# Supplementary Note: Interface Mutations in a Nanobody Against a Bacteroidota N-acetyltransferase

The target was an N-acetyltransferase from Bacteroidota; the sequence may be one domain of it.

Target sequence: MNKEVILNEAEHRFEIQNPEGIAFVEFNLFRNGIVFTHTEVPPALEGNGLAGALAKHVLEYAKAQNWEVLPLCPYIKGYIDRHDEYKSISSLHREK

Starting nanobody, numbered sequentially along the chain: EVQLVESGGGLVQAGGSLRLSCVASGITISNNIMAWYRQPPGNERDWVATIIGRSTYYADSVKGRFTVSRDNAKNTLYLQMNSLEPEDTATYYCWDLSEDIWGQGTLVTVSS

This is the structural model for those sequences.
Amino acid sequence: MNKEVILNEAEHRFEIQNPEGIAFVEFNLFRNGIVFTHTEVPPALEGNGLAGALAKHVLEYAKAQNWEVLPLCPYIKGYIDRHDEYKSISSLHREK
Amino acid sequence: EVQLVESGGGLVQAGGSLRLSCVASGITISNNIMAWYRQPPGNERDWVATIIGRSTYYADSVKGRFTVSRDNAKNTLYLQMNSLEPEDTATYYCWDLSEDIWGQGTLVTVSS
Repeated sequence: MNKEVILNEAEHRFEIQNPEGIAFVEFNLFRNGIVFTHTEVPPALEGNGLAGALAKHVLEYAKAQNWEVLPLCPYIKGYIDRHDEYKSISSLHREK
Repeated sequence: EVQLVESGGGLVQAGGSLRLSCVASGITISNNIMAWYRQPPGNERDWVATIIGRSTYYADSVKGRFTVSRDNAKNTLYLQMNSLEPEDTATYYCWDLSEDIWGQGTLVTVSS
């Protein structure tokens, strides 16, 4: 199973591609940050840790860019809830 | 000068409604990511709602009661607030995320 995360700029999403489908996180850029709007893992790929791998990748990417994160996607928000190291870059978590 | 100006705040009884406006000048907001935040007295700013294109997103605490919208012809962002509760008391701010510009805020006070 491929677990490599790639950036698809044309579709505005980070992807993990496999023959069974594409797991992805959709985003929108703004001047100093990134909004995550939707995370999807095809049913055939569920249970392989792909959503967690996507979440870690996109948050590390945003951190490397010095971007603010607005995690409107429930999965990414929940990931940050459980991983304190990303709370300082999140618009929804910063005051904790 | 680029500016966002909020208005429509005031004193309202619990259960009441208000509509906030955020008028943009010096920029066009029609294609921008826009948001409402609020700062309760003595607390940090909390996210309320965001609009991206035609899609809207809401904090759990306001979902079903608040509606964000924009009127591109008037270059104005709105927040319709219904079924207001004392916990909604805050200064409400408009934020253009695309340009990273904040308004000065409008105070909403909800009395019991």

All structures described here are computed models, and whether each change helped, hurt or left binding alone was likewise decided by computation, not by experiment.

## CDR2 over the target's strands

The first variant carried Thr50 to Tyr, in CDR2. The starting nanobody could not be placed reliably on the target, so no contact could be assigned to Thr50. The predicted effect of the mutation was positive, and Tyr50 was carried forward. The new side chain was modelled against the target's Leu70, on a strand, and Leu72, in the loop that follows. Its large aromatic ring probably offered these leucines a nonpolar surface that the small, polar threonine could not.

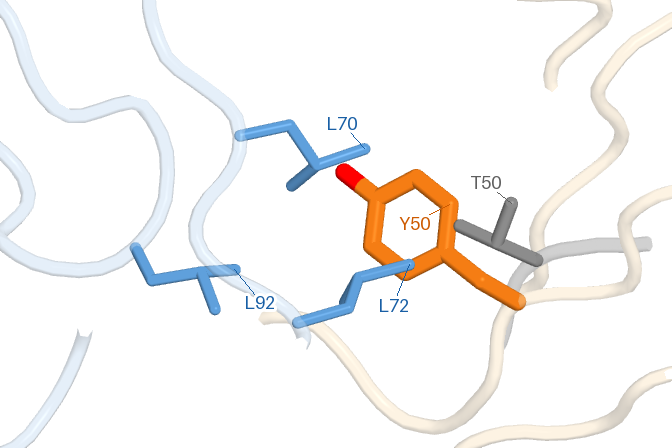
Thr50 to Tyr, with the old side chain in gray, the new one in orange and target residues Leu70, Leu72 and Leu92 in blue. These views use one predicted model apiece and draw its polar contacts as dashes; the text follows the consensus of the predictions, so the two can differ.

The next variant changed Tyr57 to Ile, also in CDR2. In the best design so far, Tyr57 lay against the target's Thr37 and Leu72. Predicted affinity was lower, and Tyr57 was retained. The model no longer settled on a dependable placement, so the contacts of Ile57 are unknown. Isoleucine is nonpolar but lacks an aromatic ring, which may be what this position needed.

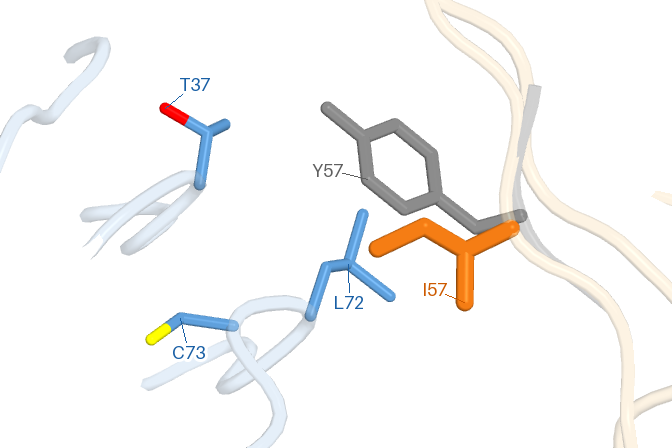
Tyr57 to Ile, laid onto the earlier design's pose, with target residues Thr37, Leu72 and Cys73.

## The loops around Phe30 and Leu70

Four mutations came together in the following variant: Tyr50 to Thr and Arg54 to Thr in CDR2, and Leu97 to Val and Asp100 to Tyr in CDR3. Tyr50 covered the target's Leu70 and Leu72, Leu97 packed against Phe30, Asp100 made only slight contact with Arg31, and Arg54 had no lasting contact. The combination was computed to be unfavorable, and none of it was kept. No trustworthy arrangement of the complex emerged. Loss of the Tyr50 ring may have contributed, since gaining it had helped on its own, but the shares of the other three cannot be separated.

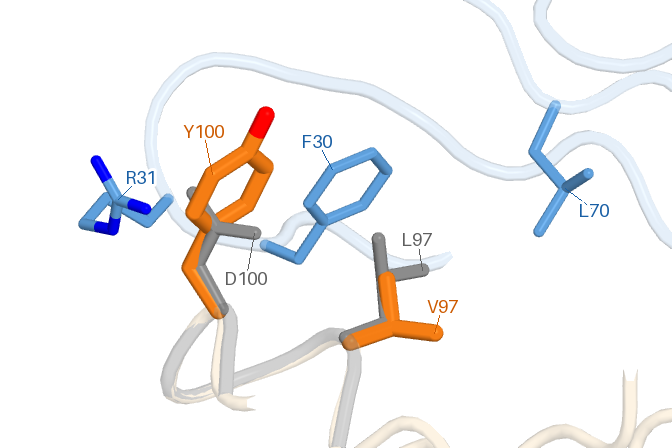
Leu97 to Val and Asp100 to Tyr, laid onto the earlier design's pose, with target residues Phe30, Arg31 and Leu70.

Another variant paired Asn32 to Asp, in CDR1, with Tyr50 to Trp. Asn32 had no steady partner on the target, while Tyr50 still sat on Leu70 and Leu72. The predicted effect was strongly negative, and both original residues stayed. The modelled pose became uncertain, so no new contacts could be read. With two mutations made at once, this result alone did not show which was responsible.

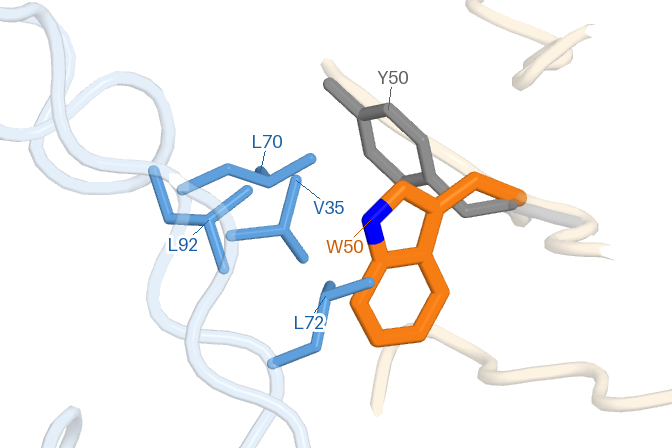
Tyr50 to Trp, laid onto the earlier design's pose, with target residues Val35, Leu70, Leu72 and Leu92.

Leu97 to Trp was then made alone. Leu97, in CDR3, packed against the target's Phe30. Predicted affinity was much lower, and the leucine was kept. The binding arrangement could no longer be modelled with confidence. An aromatic residue might seem a natural partner for Phe30, so the likeliest obstacle was size: the bulky tryptophan may not have fitted beside the other loop residues then present.

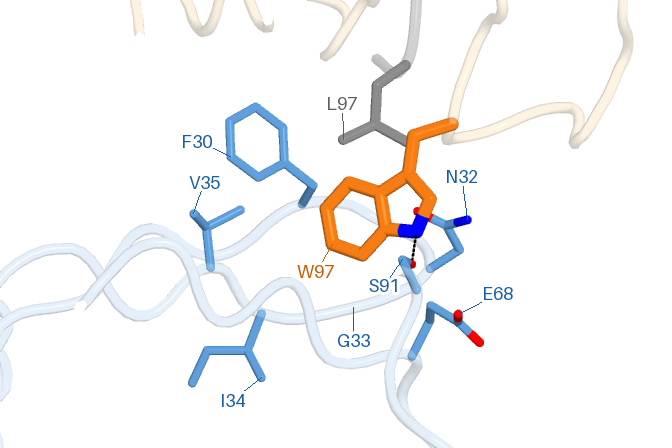
Leu97 to Trp, with target residues Phe30, Asn32, Gly33, Ile34, Val35, Glu68 and Ser91.

Tyr50 to Trp was also made alone, replacing the side chain that covered Leu70 and Leu72. It was computed to be highly unfavorable, and Tyr50 remained. Again the position of the nanobody was left unresolved. The swap was therefore enough by itself for a large predicted loss, without Asn32 to Asp. Both residues are aromatic, so the extra bulk of tryptophan is the plainer suspect.

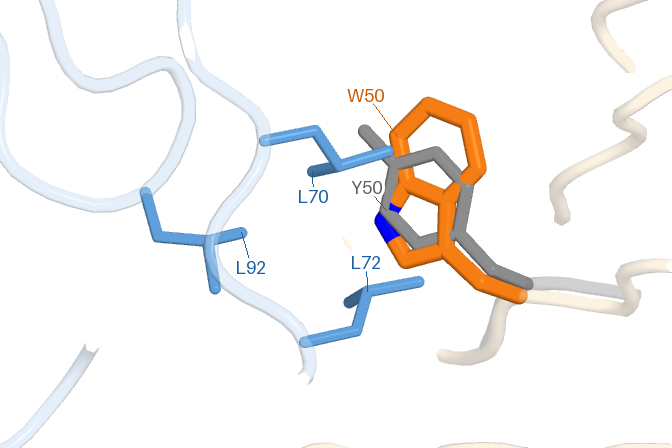
Tyr50 to Trp, with target residues Leu70, Leu72 and Leu92.

Next came Ser98 to Val, in CDR3, where the serine made only a glancing contact with the target's Arg31. The predicted effect was negative, and Ser98 was retained. No firm pose was obtained for Val98. Valine cannot form the polar interactions open to serine, which may matter beside a charged arginine, though the weak starting contact explains little.

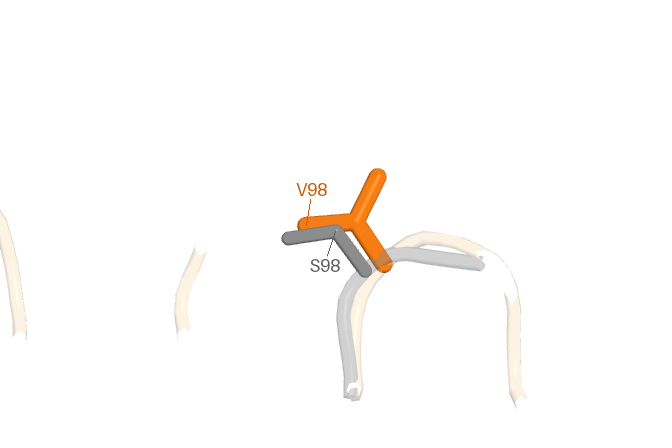
Ser98 to Val, laid onto the earlier design's pose, where no target residue is close enough to be drawn.

The same serine was changed in a further variant, Ser98 to Tyr. Its slight contact with Arg31 was again the only one at stake. Predicted affinity was lower, and the mutation was dropped. The complex lacked a convincing model, so any new contact by Tyr98 is unknown. Tyrosine keeps a hydroxyl group but is far larger than serine, and crowding is a possible reason.

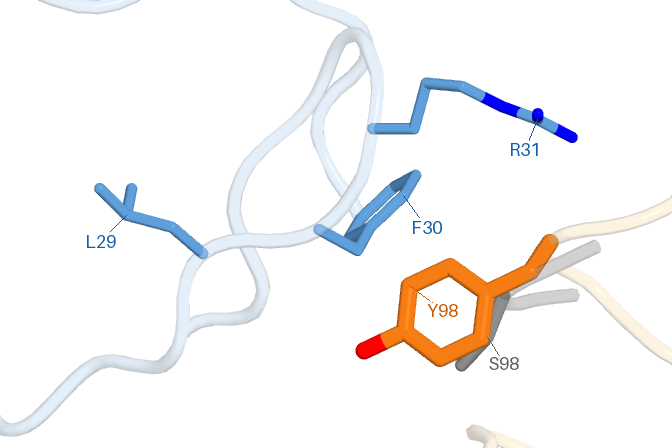
Ser98 to Tyr, with target residues Leu29, Phe30 and Arg31.

## Position 57 and the CDR3 tip

Two mutations were then combined: Tyr57 to Trp in CDR2 and Glu99 to Asp in CDR3. Tyr57 lay on Thr37 and Leu72, and Glu99 lightly touched Arg31. The pair was computed to be favorable, and both mutations were carried forward. Trp57 kept the same two neighbors, Asp99 kept its light contact, and Ile52 lost its packing against Val35. The larger aromatic surface of Trp57 may have helped, and the negative charge near Arg31 was preserved, but the two contributions cannot be told apart.

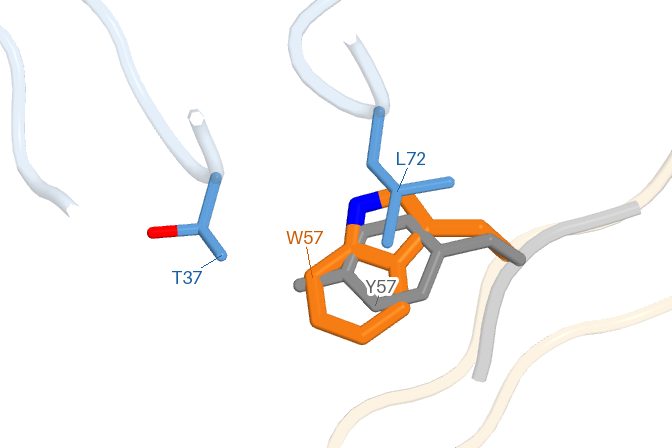
Tyr57 to Trp, with target residues Thr37 and Leu72.

Leu97 to Pro followed, at the CDR3 position resting on Phe30. The predicted effect was strongly negative, and Leu97 stayed. The model gave no settled interface. Proline is nonpolar, but it is smaller than leucine and restricts the backbone, so the loop may have been unable to keep its shape.

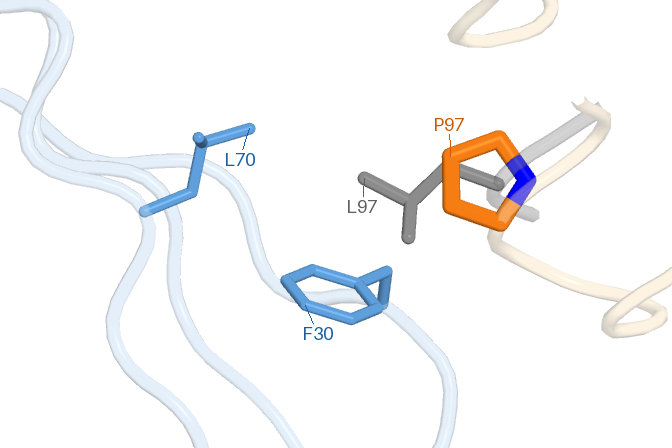
Leu97 to Pro, laid onto the earlier design's pose, with target residues Phe30 and Leu70.

A fourfold variant carried Tyr50 to Thr, Trp57 to Tyr, Leu97 to Phe and Ser98 to Asn. The residues replaced had covered Leu70 and Leu72 (Tyr50), Thr37 and Leu72 (Trp57) and Phe30 (Leu97), with Ser98 just reaching Arg31. Predicted affinity was much lower, and all four were discarded. The new contacts could not be assigned with any assurance. Two aromatic side chains over Leu72 had been removed or reduced, which may have weakened nonpolar packing; the effects of Phe97 and Asn98 remain hidden within the group.

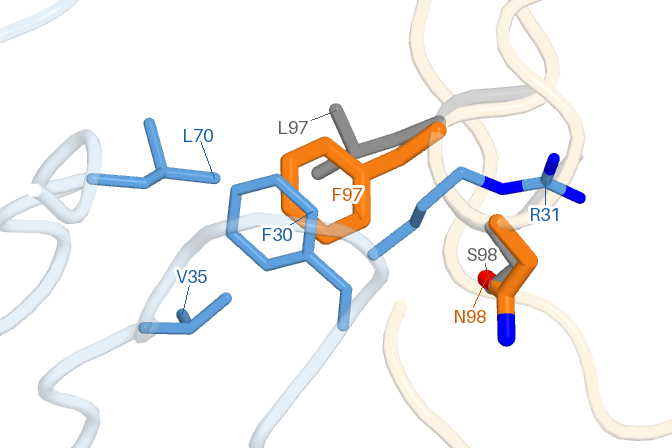
Leu97 to Phe and Ser98 to Asn, laid onto the earlier design's pose, with target residues Phe30, Arg31, Val35 and Leu70.

Leu97 to Ile was next paired with Asp99 to Ser. Leu97 packed against Phe30, and Asp99 lightly touched Arg31. This pair was computed to be highly unfavorable, and neither mutation was kept. The predicted placement was lost. Serine has no negative charge to offer Arg31, a plausible cost, but the change at position 97 could equally have contributed.

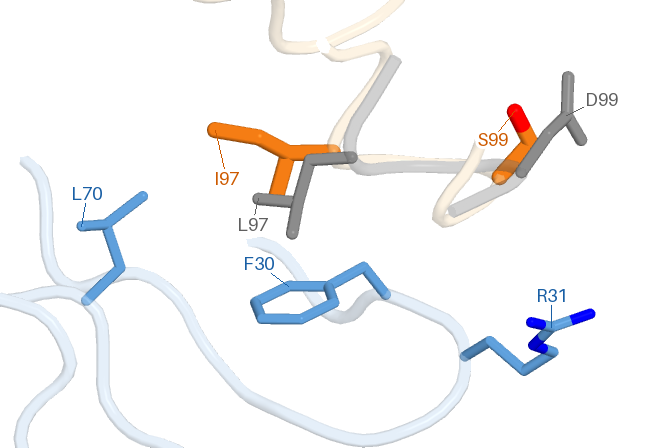
Leu97 to Ile and Asp99 to Ser, with target residues Phe30, Arg31 and Leu70.

Ser98 to Val was made again, now with Trp57 and Asp99 in place. Ser98 still only brushed Arg31. The predicted effect was strongly negative, and the serine was retained. This time the contacts could be read: Val98 lightly touched both Phe30 and Arg31, and Ile52 regained its packing against Val35. These additions do not explain the poorer result, a reminder that more contacts need not mean stronger predicted binding.

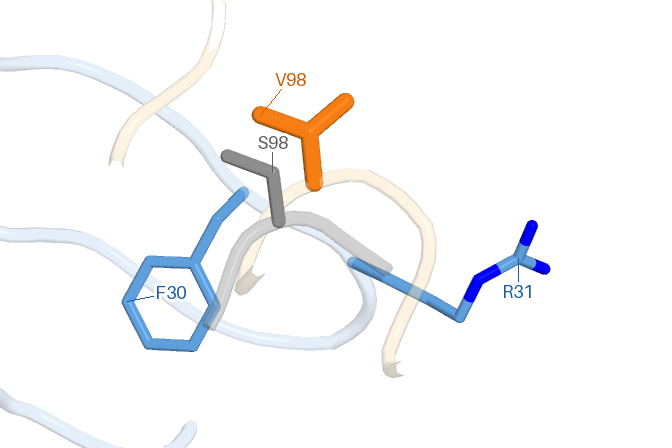
Ser98 to Val, with target residues Phe30 and Arg31.

## All three loops against the target

Four mutations were joined in another variant: Thr28 to Ser in CDR1, Tyr50 to Trp in CDR2, and Leu97 to Trp and Ser98 to Val in CDR3. Thr28 had no steady contact, Tyr50 covered Leu70 and Leu72, Leu97 lay on Phe30, and Ser98 grazed Arg31. Predicted affinity was higher, and all four were carried forward. Trp50 now reached Leu92 as well as the two earlier leucines. Trp97 packed among Phe30, Asn32, Gly33, Val35, Glu68 and Leu70, with a hydrogen bond from its backbone to Asn32 and another hydrogen bond to Ser91. Val98 packed against Phe30 and Arg31.

Elsewhere, the Tyr37 side chain gained a hydrogen bond to the backbone of Ser91, and Arg45 packed against Lys96, while Glu44 came close to the like-charged Glu95. Trp50, Trp97 and Val98 had each been unfavorable alone in earlier backgrounds, so the large nonpolar side chains may depend on one another. No single mutation can claim the gain.

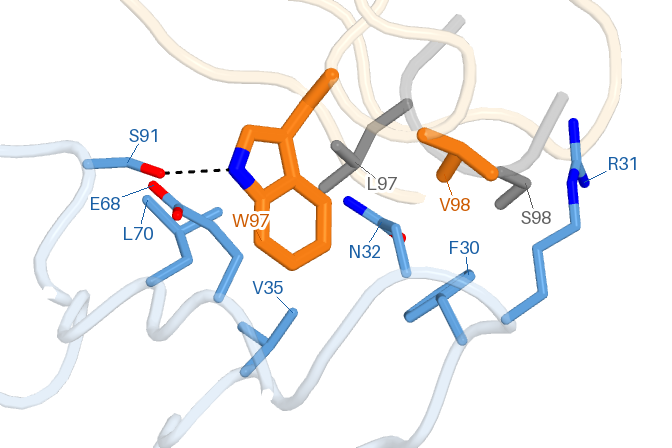
Leu97 to Trp and Ser98 to Val, with target residues Phe30, Arg31, Asn32, Val35, Glu68, Leu70 and Ser91.

The next variant combined Trp97 to Pro with Asp99 to Glu. Trp97 held the broad set of contacts just described, and Asp99 was now modelled in a salt bridge with Arg31. The predicted effect was strongly negative, and both residues were restored. The nanobody's position became unclear. Proline cannot replace tryptophan's large aromatic surface, a likely loss; glutamate keeps the negative charge, and its own effect was not isolated.

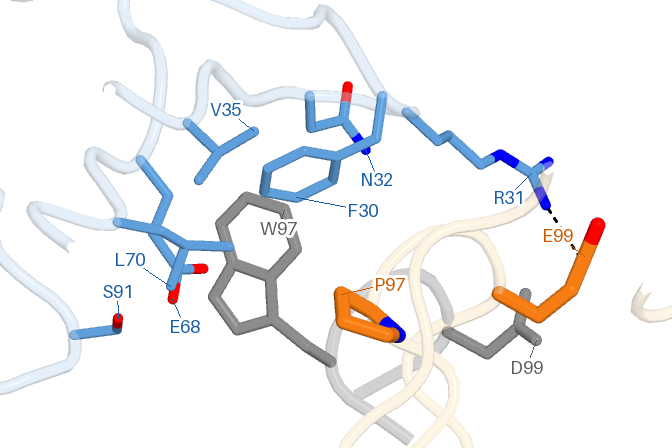
Trp97 to Pro and Asp99 to Glu, with target residues Phe30, Arg31, Asn32, Val35, Glu68, Leu70 and Ser91.

Ile33 to Phe, in CDR1, was then paired with Asp99 to Lys. Ile33 packed against Phe30, and Asp99 formed the salt bridge with Arg31. The pair was computed to be highly unfavorable and went no further. No secure model of the interface resulted. Lysine would place a positive charge where a negative one had faced Arg31, so repulsion is a reasonable inference, though the bulkier Phe33 may also have been at fault.

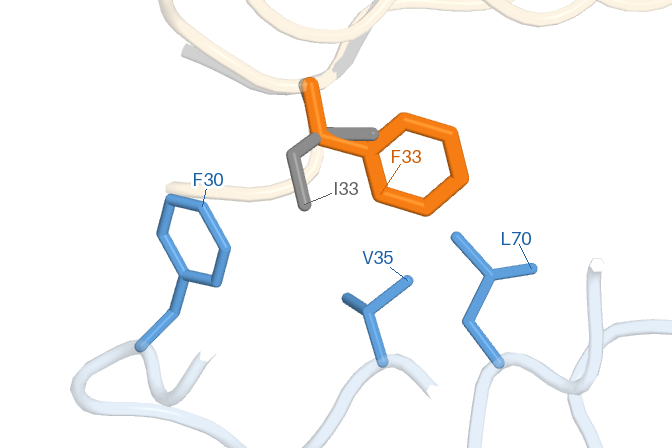
Ile33 to Phe, laid onto the earlier design's pose, with target residues Phe30, Val35 and Leu70.

Trp50 to Leu and Val98 to Asn were made together. Trp50 covered Leu70, Leu72 and Leu92, while Val98 packed against Phe30 and Arg31. Predicted affinity was much lower, and neither mutation was retained. Where the new side chains would sit was uncertain. Leucine gives up aromatic surface and asparagine is polar where valine was not, so nonpolar packing probably suffered, in proportions that cannot be assigned.

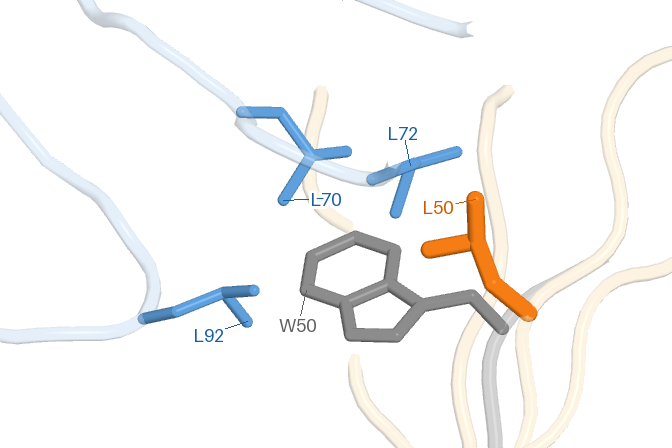
Trp50 to Leu, with target residues Leu70, Leu72 and Leu92.

Another variant held a single mutation, Ile33 to Val, at the CDR1 position packed against Phe30. The predicted effect was positive and large, and Val33 was carried forward. Val33 still packed against Phe30, and Ile52 again met Val35, while the Tyr37 hydrogen bond to the backbone of Ser91 was lost. The slightly smaller valine may have relieved crowding. The contacts alone do not account for so large a gain, since the Ile52 contact had also appeared in a much poorer variant.

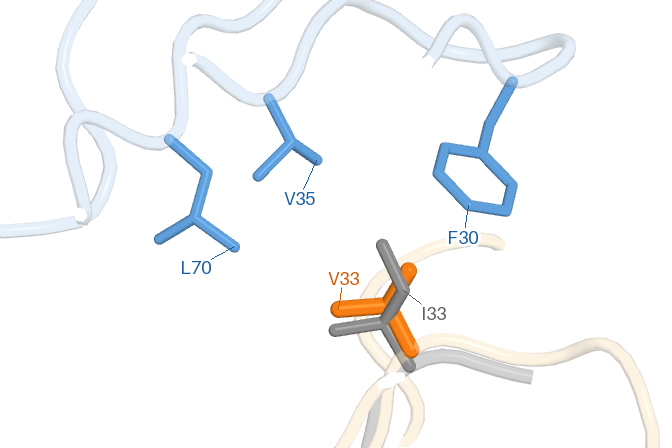
Ile33 to Val, with target residues Phe30, Val35 and Leu70.

This last variant was the best design overall, predicted to bind far better than the starting nanobody and modelled with a confident interface.

Best design: EVQLVESGGGLVQAGGSLRLSCVASGISISNNVMAWYRQPPGNERDWVAWIIGRSTWYADSVKGRFTVSRDNAKNTLYLQMNSLEPEDTATYYCWDWVDDIWGQGTLVTVSS

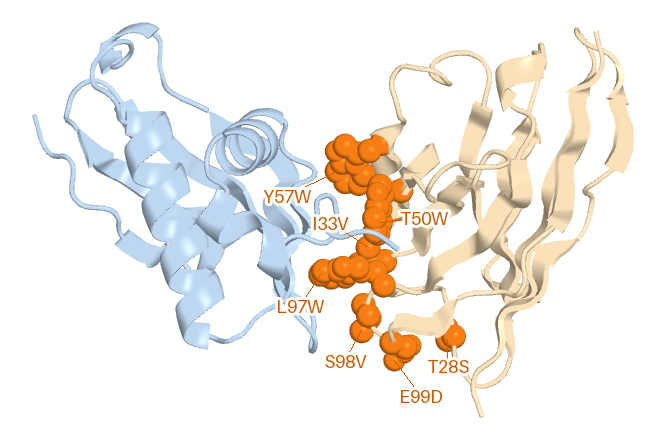
The whole complex, with the target in pale blue, the nanobody in pale orange and the side chains that differ from the start as orange spheres.

## What this target wants from a binder

The predictions favored broad nonpolar, largely aromatic packing over Phe30, Val35, Leu70, Leu72 and Leu92, with a negative charge beside Arg31.

In CDR2, position 50 favored an aromatic side chain: tyrosine helped when introduced alone, while tryptophan was accepted only in the company of Trp97, Val98 and Ser28. Position 57 also appeared to favor an aromatic residue against Thr37 and Leu72. Isoleucine was unfavorable there, and tryptophan's gain was shared with Asp99.

In CDR3, position 97 was highly dependent on its surroundings. Tryptophan became the center of the best interface but was poor when introduced alone, and the smaller or differently shaped replacements all fell in unfavorable variants. Valine at position 98 followed the same pattern. Position 99 favored an acidic residue facing Arg31; serine and lysine appeared only in unfavorable pairs, so that lesson rests partly on charge. In CDR1, position 33 favored a compact nonpolar residue, with valine clearly ahead of isoleucine.

The predictions advise against placing positive charge near Arg31, trimming the aromatic surface over the leucines, or judging a large side chain in only one background. Glu44 remained close to the like-charged Glu95, a possible weakness that no variant examined.